Designing a minibinder against Arabidopsis FAD synthetase 1

The binder covers a patch of aliphatic and aromatic side chains, bordered by loops bearing lysine and arginine, on chloroplastic FAD synthetase 1 (RIBF1) from Arabidopsis thaliana.

Target sequence: AEGLSPVAGGIVALGKFDALHIGHRELAIQAARIGTPYLLSFVGLAEVLGWKPRAPIVAKCDRKRVLSSWASYCGNIAPVEFEIEFASVRHLNPQQFVEKLSRELRVCGVVAGENYRFGYRASGDASELVRLCKDFGISAYIINSVMDKNQVSVNTEEEDSKSKERGQVSSTRVRHALAAGDVRYVTELLGRPHRVISRTRTQDLTSKRGRISLQTSSLLNLPPGNGVYKACSLIVGDKHPISCKVIVDTSNLYIETEEERFHNSDESQEFQLLGIEFG

Starting design, an 81-residue minibinder: SPELRDLVQEYMELAEELRKLAKETGDELLKQAAEKISEAIDLLTRAYEIDGSDWELLDLVFEAMQLLDEAKRLIEQAVKT

In silico complex, binder last:
Amino acid sequence: AEGLSPVAGGIVALGKFDALHIGHRELAIQAARIGTPYLLSFVGLAEVLGWKPRAPIVAKCDRKRVLSSWASYCGNIAPVEFEIEFASVRHLNPQQFVEKLSRELRVCGVVAGENYRFGYRASGDASELVRLCKDFGISAYIINSVMDKNQVSVNTEEEDSKSKERGQVSSTRVRHALAAGDVRYVTELLGRPHRVISRTRTQDLTSKRGRISLQTSSLLNLPPGNGVYKACSLIVGDKHPISCKVIVDTSNLYIETEEERFHNSDESQEFQLLGIEFG
Amino acid sequence: SPELRDLVQEYMELAEELRKLAKETGDELLKQAAEKISEAIDLLTRAYEIDGSDWELLDLVFEAMQLLDEAKRLIEQAVKT
């Protein structure tokens, strides 16, 4: 089966899927109404820019769990994420990109938000996407932005070209809400509690009187801002969530639970993944 | 993550120094260079915060680098005169 792409015959959602927020979920829902849903993600932008990557909103190892949770919205078919190195597409003009979707990836259709820009110098917009897809025999569907029910007004002088983006659910709003420690608002934007993943030495899971200390450097994704979070859950493997209080500071994350020990097994694994849900 | 912040800070300091020199000397080229650096800083700041596609972010950075290159040329010209 040489040459068959993993997304052949599917409906791919186009966008920047860093947060997997409810706006991203809507793109997947609409793709699933048309056919087999995929998310087409680009990776490696930081390397192209020569920058250190930003902490991701969703840990890479946690993305499949999040997408699986969307199955109930998507006709019991969880969307699958397909990654492309951005370096391989950054120079393509809009026509060349759509040609790649049609001829190399063999997709049947695309869904994109109304503000989507693509191709070299961001020269393609949603209407050009539709036109080009028609030329290459791909269906194209433009999806309206999902609005943030929290009507926090961003009244700025930049309303002329971006007025429809005011009030939109966005990754920037998620990052700002996390920084502010507003985990309830983060839950509204994401459609799920925010889960932070730590890659933790098994030795460090031995609590000192019900308190576990983790370094923020062990976290695989963005934590909420410094503060005390009383209604959290600790997830260790497939075990039931354990209620906990979490204290976040600049260098450390402290987990307080009534559980005396939540790992007392052999020391066969040097590291474990620990999930911490806020809210 | 701090690499962009450090770069922006470095250019902010340069722009401020150029504005000071332009006021002291009346040099229009130094004033124009400072303006271009300030505009590049705005673009880089927006690139850090953008919610758009990877192509949009790269385009903002590309434009910022062009402005910084123009500022460099203006500074070099001012030094020659």
């Amino acid at each position: 089966a040489e040459g068959l792409s993993p997304v052949a015959g599917g409906i791919v959602a186009l966008g920047k899927f860093d947060a997997l927020h409810i706006g991203h979920r809507e793109l997947a829902i609409q793709a699933a109404r048309i056919g087999t849903p995929y998310l087409l993600s680009f990776v490696g932008l930081a390397e192209v820019l020569g920058w250190k990557p930003r902490a991701p909103i969703v840990a890479k190892c946690d993305r499949k769990r999040v997408l699986s949770s969307w199955a109930s919205y998507c006709g019991n078919i969880a969307p699958v994420e397909f990654e492309i190195e951005f370096a391989s597409v950054r120079h393509l003009n809009p026509q060349q990109f759509v040609e790649k979707l049609s001829r190399e990836l063999r997709v049947c259709g695309v869904v994109a938000g109304e503000n989507y820009r693509f191709g070299y110098r961001a020269s393609g917009d949603a209407s050009e996407l539709v036109r080009l897809c028609k030329d290459f025999g791909i269906s194209a569907y433009i999806i309206n932005s999902v609005m943030d029910k929290n009507q926090v007004s961003v009244n700025t002088e930049e309303e002329d070209s971006k007025s429809k983006e005011r009030g939109q659910v966005s990754s920037t709003r998620v990052r700002h809400a996390l920084a502010a420690g507003d985990v309830r608002y983060v839950t509204e934007l994401l459609g799920r509690p925010h889960r932070v993943i730590s890659r933790t030495r098994t030795q460090d899971l031995t609590s000192k009187r019900g308190r576990i200390s983790l370094q923020t450097s062990s976290l695989l994704n963005l934590p909420p801002g410094n503060g005390v979070y009383k209604a959290c859950s600790l997830i260790v493997g497939d075990k039931h969530p354990i209620s906990c209080k979490v204290i976040v500071d600049t260098s450390n994350l402290y987990i307080e639970t009534e559980e005396e020990r939540f790992h007392n097994s052999d020391e066969s694994q040097e590291f474990q993944l620990l999930g911490i849900e806020f809210g | 993550s701090p690499e962009l912040r450090d770069l922006v800070q470095e250019y902010m300091e340069l722009a401020e120094e150029l504005r000071k020199l332009a006021k002291e000397t009346g040099d229009e080229l130094l004033k124009q260079a400072a303006e271009k650096i300030s505009e590049a800083i705005d673009l880089l700041t927006r690139a850090y915060e953008i919610d758009g596609s990877d192509w949009e972010l790269l385009d903002l950075v590309f434009e910022a680098m062009q402005l910084l290159d123009e500022a460099k040329r203006l500074i070099e010209q001012a030094v020659k005169t």

Binder helix 3 supplies most contacts: W55 lies among target F42, F86, V89, F97 and F118, while D54 and D59 form salt bridges with target K16 and R121. All structures and outcomes here come from computation, not from measurement. Substitutions always refer to the binder, and each mutant is built on and compared with the current lead, initially the starting design.

1. Problem: How does G52S/S53G, in the loop before helix 3, fare? Solution: It ranks slightly lower. Binder S53 hydrogen-bonds to the backbone of target R117, whereas glycine only grazes target K16, as position 52 does before and after. Losing the hydroxyl at 53 may explain the decline, though neither substitution is isolated.

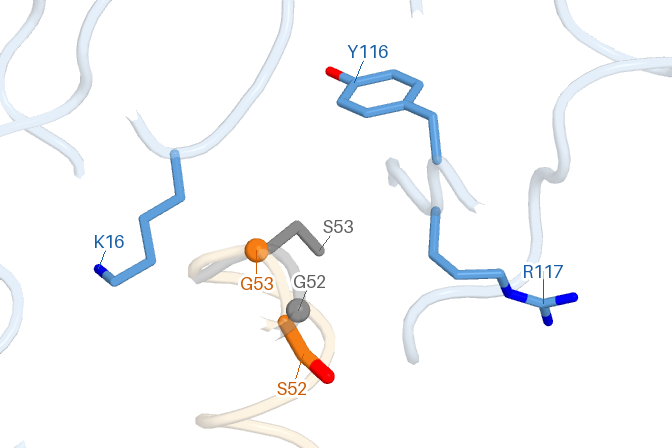
G52S/S53G near target K16, Y116 and R117, with old side chains gray, new ones orange and target residues blue. Dashes in these pictures mark polar contacts in a single prediction; the text goes by what most predictions agree on, which may be fewer bonds.

2. Problem: What does S53G/L58F/F62Y do? Solution: The modelled interface deteriorates. In helix 3, F58 keeps leucine's contacts with target V48, F86 and R90 and adds target L45 and L49. However, position 53 loses its hydrogen bond, and position 62 gives up packing against target R121 for a faint touch on target Y120.

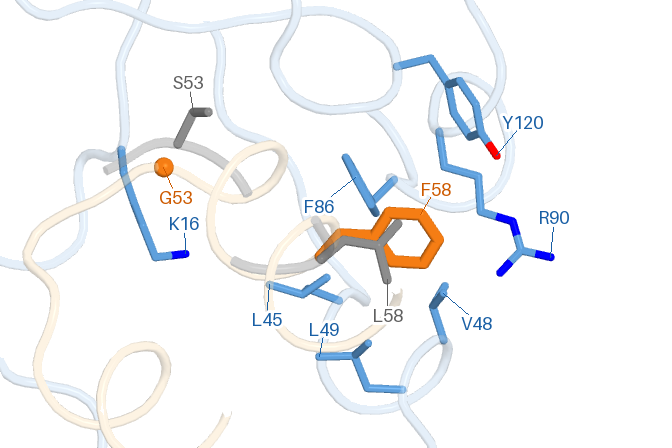
L58F and S53G with target K16, L45, V48, L49, F86, R90 and Y120.

3. Problem: What about S53G/L58F alone? Solution: It underperforms in silico, so the loss does not require F62Y. Binder F58 again reaches more hydrophobic surface, but the bond to target R117 disappears, as does one from binder D51 to target S170. Lost loop bonds, the bulkier ring or both could be responsible.

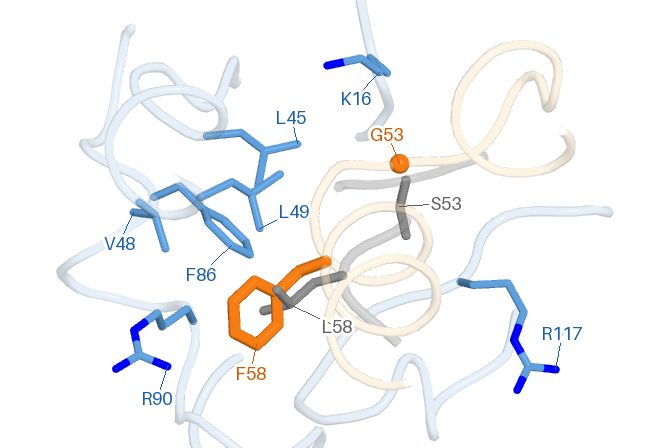
S53G/L58F with target K16, L45, V48, L49, F86, R90 and R117.

4. Problem: How does S1K/L57I compare? Solution: It is predicted to improve binding and becomes the current lead. In helix 3, branched I57 keeps target L45 and adds target K16, perhaps fitting more snugly. N-terminal K1 only brushes target G50, W51 and K52, while binder E3 gains a salt bridge to that lysine. Either substitution could account for the gain, which comes although binder D51 loses hydrogen bonds to target S170 and T172.

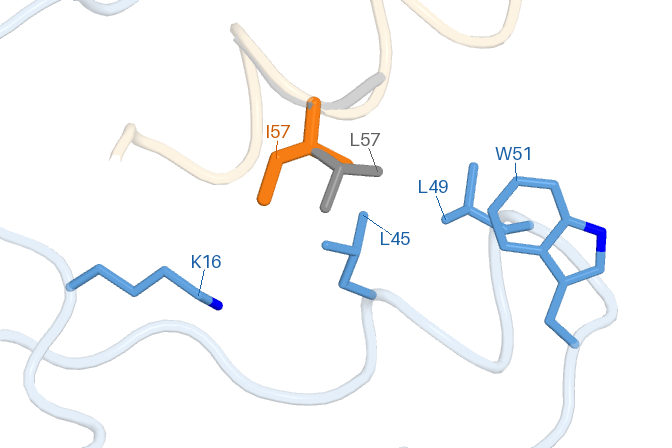
L57I with target K16, L45, L49 and W51.

5. Problem: What follows from G52H/S53T/F62M? Solution: The rank is about unchanged, and the lead stays. Binder H52 hydrogen-bonds to the backbone of target N115, and T53 retains the bond to target R117 while adding packing. Possibly offsetting this, M62 loosens phenylalanine's contact with target R90, and binder W55 loses its bonds to the backbone of target V89 and R90.

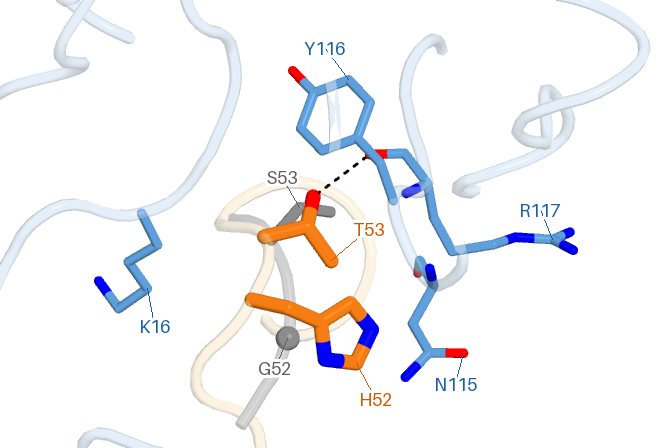
G52H and S53T with target K16, N115, Y116 and R117.

6. Problem: What is the effect of L4W/S53W? Solution: The mutant is expected to be a weaker binder. In helix 1, W4 meets target W51, as leucine does. Binder W53 spreads across target G15, K16 and N115 through R117, bonding to the backbone of N115 instead of R117. Binder P2 also loses its backbone bond with target K52. The large rings may displace their neighbours, despite adding contacts.

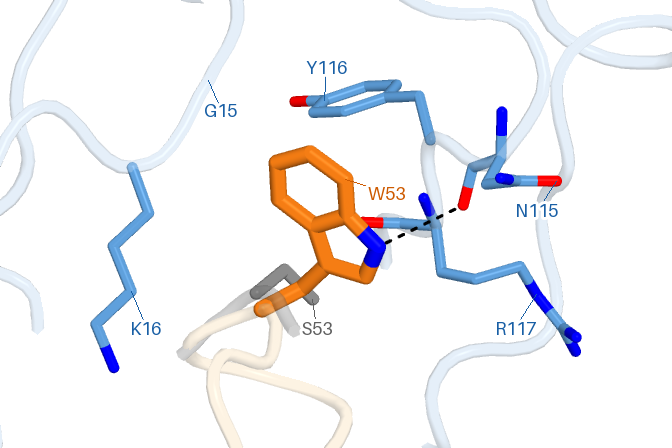
S53W with target G15, K16, N115, Y116 and R117.

7. Problem: How does K1R/S53T/F62M/Q77K fare? Solution: The modelled interface improves, and all four substitutions carry forward. Binder R1 rests against target E47, G50, W51 and K52, a stretch that lysine hardly reaches. Binder T53 keeps a hydroxyl for the target R117 backbone and adds target Y116. Flexible M62 meets target Y120 and R121 instead of R90, while binder K77 makes no lasting contact. Since S53T/F62M also appears in neutral mutant 5, arginine is a plausible but unproven contributor.

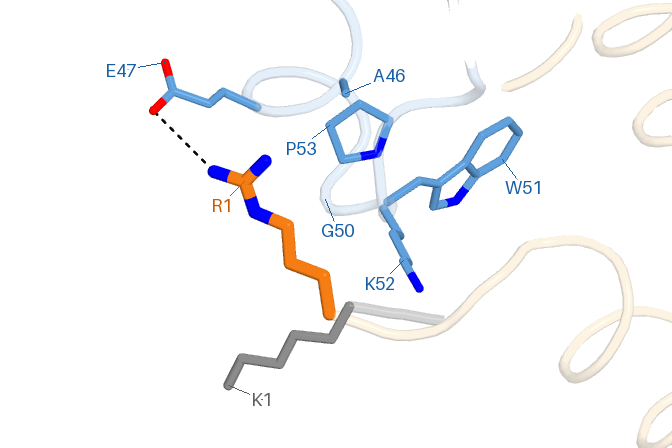
K1R with target E47, G50, W51 and K52.

8. Problem: What does E3D/D42Q/T81E do? Solution: It performs about equally in silico and is set aside. The shorter aspartate loses glutamate's salt bridge and packing with target K52, suggesting that this pairing is dispensable. Binder positions 42, in helix 2, and 81, at the C-terminus, have no stable target partner.

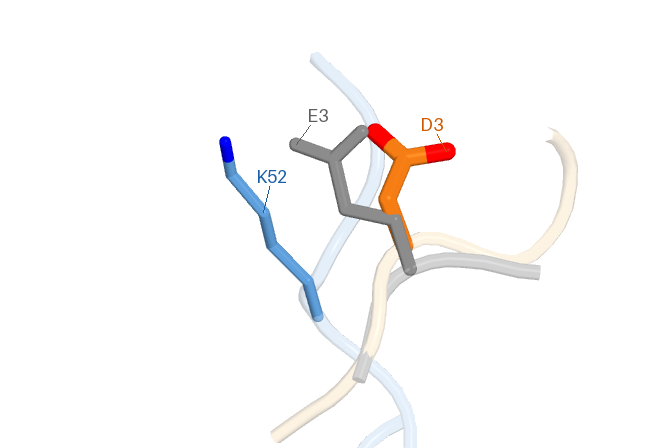
E3D beside target K52.

9. Problem: How does E3S/T45L/E63Q/K72M compare? Solution: It ranks slightly higher and becomes the current lead. Binder S3 gives up the salt bridge to target K52, and Q63 in helix 3 only skims target R121. Binder L45 and M72, in helices 2 and 3, remain off the interface. The contacts do not explain the gain.

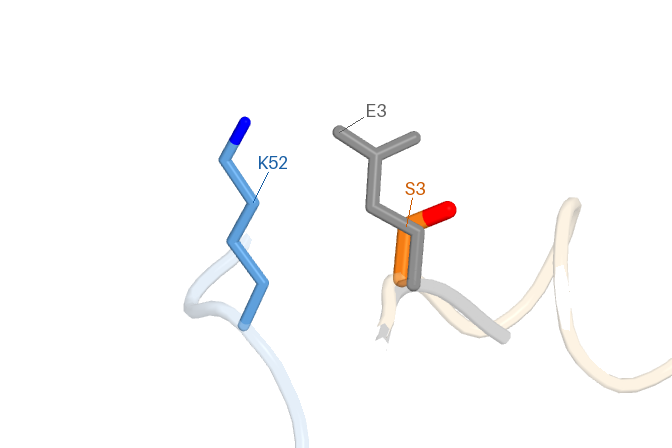
E3S beside target K52.

10. Problem: What follows from K36L/M65E? Solution: Predicted binding is essentially level, so neither is kept. These sites, in helices 2 and 3, lack persistent target contacts before and after. Elsewhere, binder R1 gains a salt bridge to target E47, and binder E56 leaves target A122.

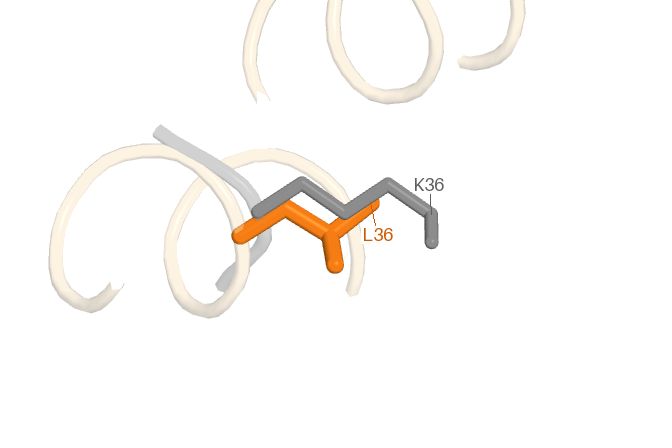
K36L, with no target residue near enough to draw.

11. Problem: What is the effect of M65E/Q66E in helix 3? Solution: The mutant roughly ties in rank with the lead, which stays. Binder E66 forms a new salt bridge with target R121, while E65 finds no partner. The bridge may add little because binder D59 already pairs with that arginine, or be offset as binder R1 loses target W51 and binder W55 its bond to target V89.

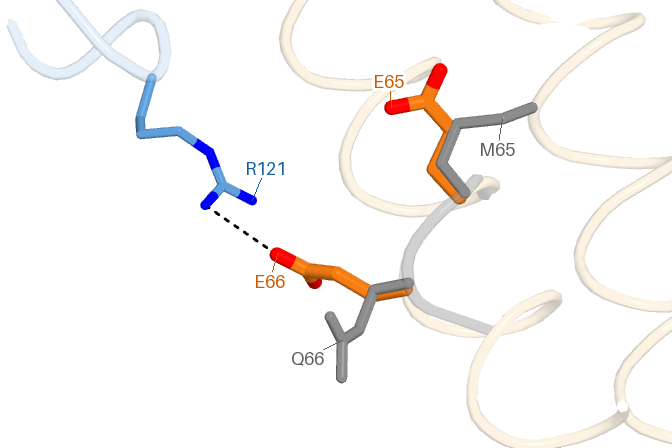
M65E/Q66E with target R121.

12. Problem: How does D54E, at the start of helix 3, fare? Solution: The modelled interface holds about steady, and aspartate is retained. The longer glutamate lies against target K16, F42, L45 and F86 but lacks aspartate's salt bridge to K16. Packing may compensate, or the bridge may contribute little.

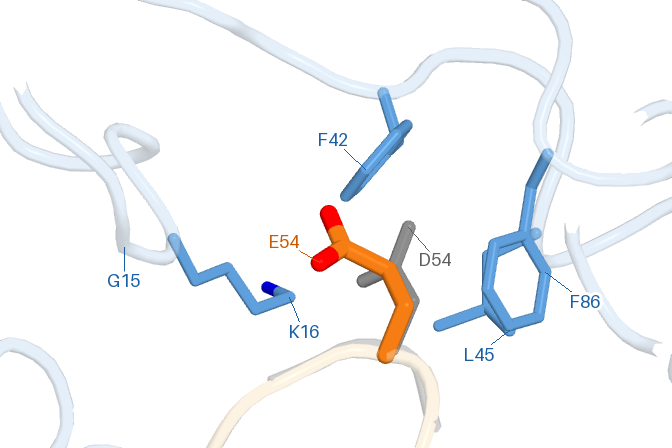
D54E with target G15, K16, F42, L45 and F86.

13. Problem: What does M12K/K36L do? Solution: It ranks about the same and is not adopted. Neither site, in helix 1 or 2, engages the target. The salt bridge between binder R1 and target E47 reappears, again without evident benefit.

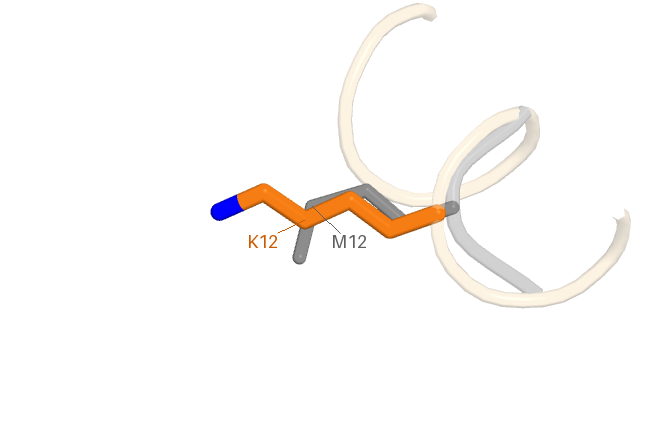
M12K, with no target residue near enough to draw.

14. Problem: How does R46Q/M65E compare? Solution: It slightly outperforms the lead in silico and replaces it. Neither position, in helix 2 or 3, holds a target contact, and binder L44 and E56 lose packing with target W51 and A122, respectively. Contacts therefore offer no explanation. A more negative binder might suit this basic site, but similar charge shifts in mutants 10 and 11 make no clear difference.

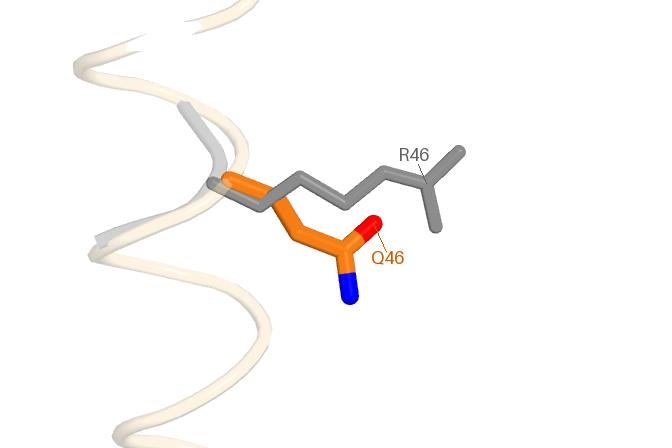
R46Q, with no target residue near enough to draw.

15. Problem: What follows from M62Y in helix 3? Solution: Expected binding is about the same, and methionine stays. Tyrosine keeps target R121 but loses target Y120, while binder E56 gains a salt bridge to target K164. The position appears to tolerate either a flexible chain or a ring.

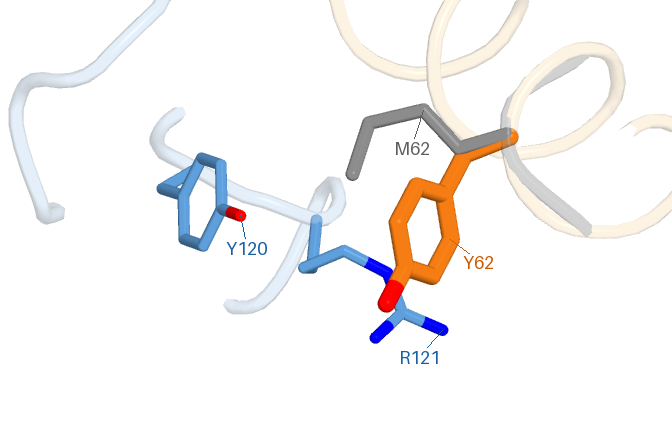
M62Y with target Y120 and R121.

The best design overall is mutant 14, which also inherits from mutants 4, 7 and 9. It ranks far higher than the start, and its interface is predicted with confidence.

Final sequence: RPSLRDLVQEYMELAEELRKLAKETGDELLKQAAEKISEAIDLLLQAYEIDGTDWEILDLVMQAEQLLDEAMRLIEKAVKT

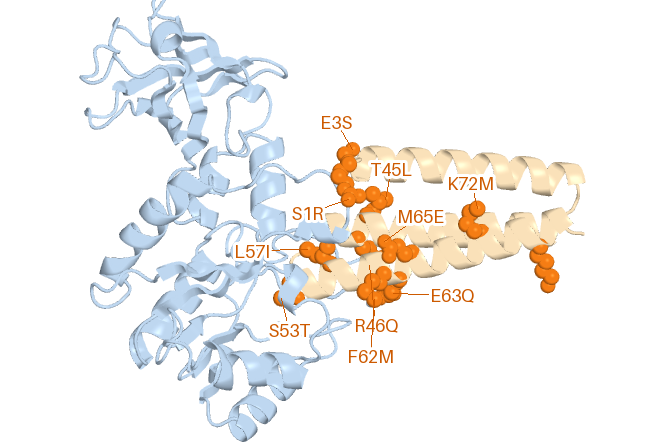
The final complex, with the target pale blue, the binder pale orange and side chains that differ from the start as orange spheres.

The predictions favor a hydrophobic face on binder helix 3: W55 in the target's aromatic cluster, with aliphatic I57, L58 and V61 covering target L45, V48, L49 and W51. Acidic binder D54 and D59 meet target K16 and R121, with glutamate tolerated at 54, and methionine or tyrosine serves at 62. In helix 2, binder Y48 and E49 hydrogen-bond to target R54, T172 and H176. Binder positions 48, 49, 55, 59 and 61 are never varied, so their importance is inferred from contacts alone.

Around this core, the models favor serine or threonine at binder position 53, bonding to the target R117 backbone, and an N-terminus with R1, P2 and L4 against target G50 through K52. They disfavor the combinations containing glycine or tryptophan at 53, phenylalanine at 58 or tryptophan at 4, although none of these is tested alone. Extra salt bridges at the rim bring no consistent predicted gain.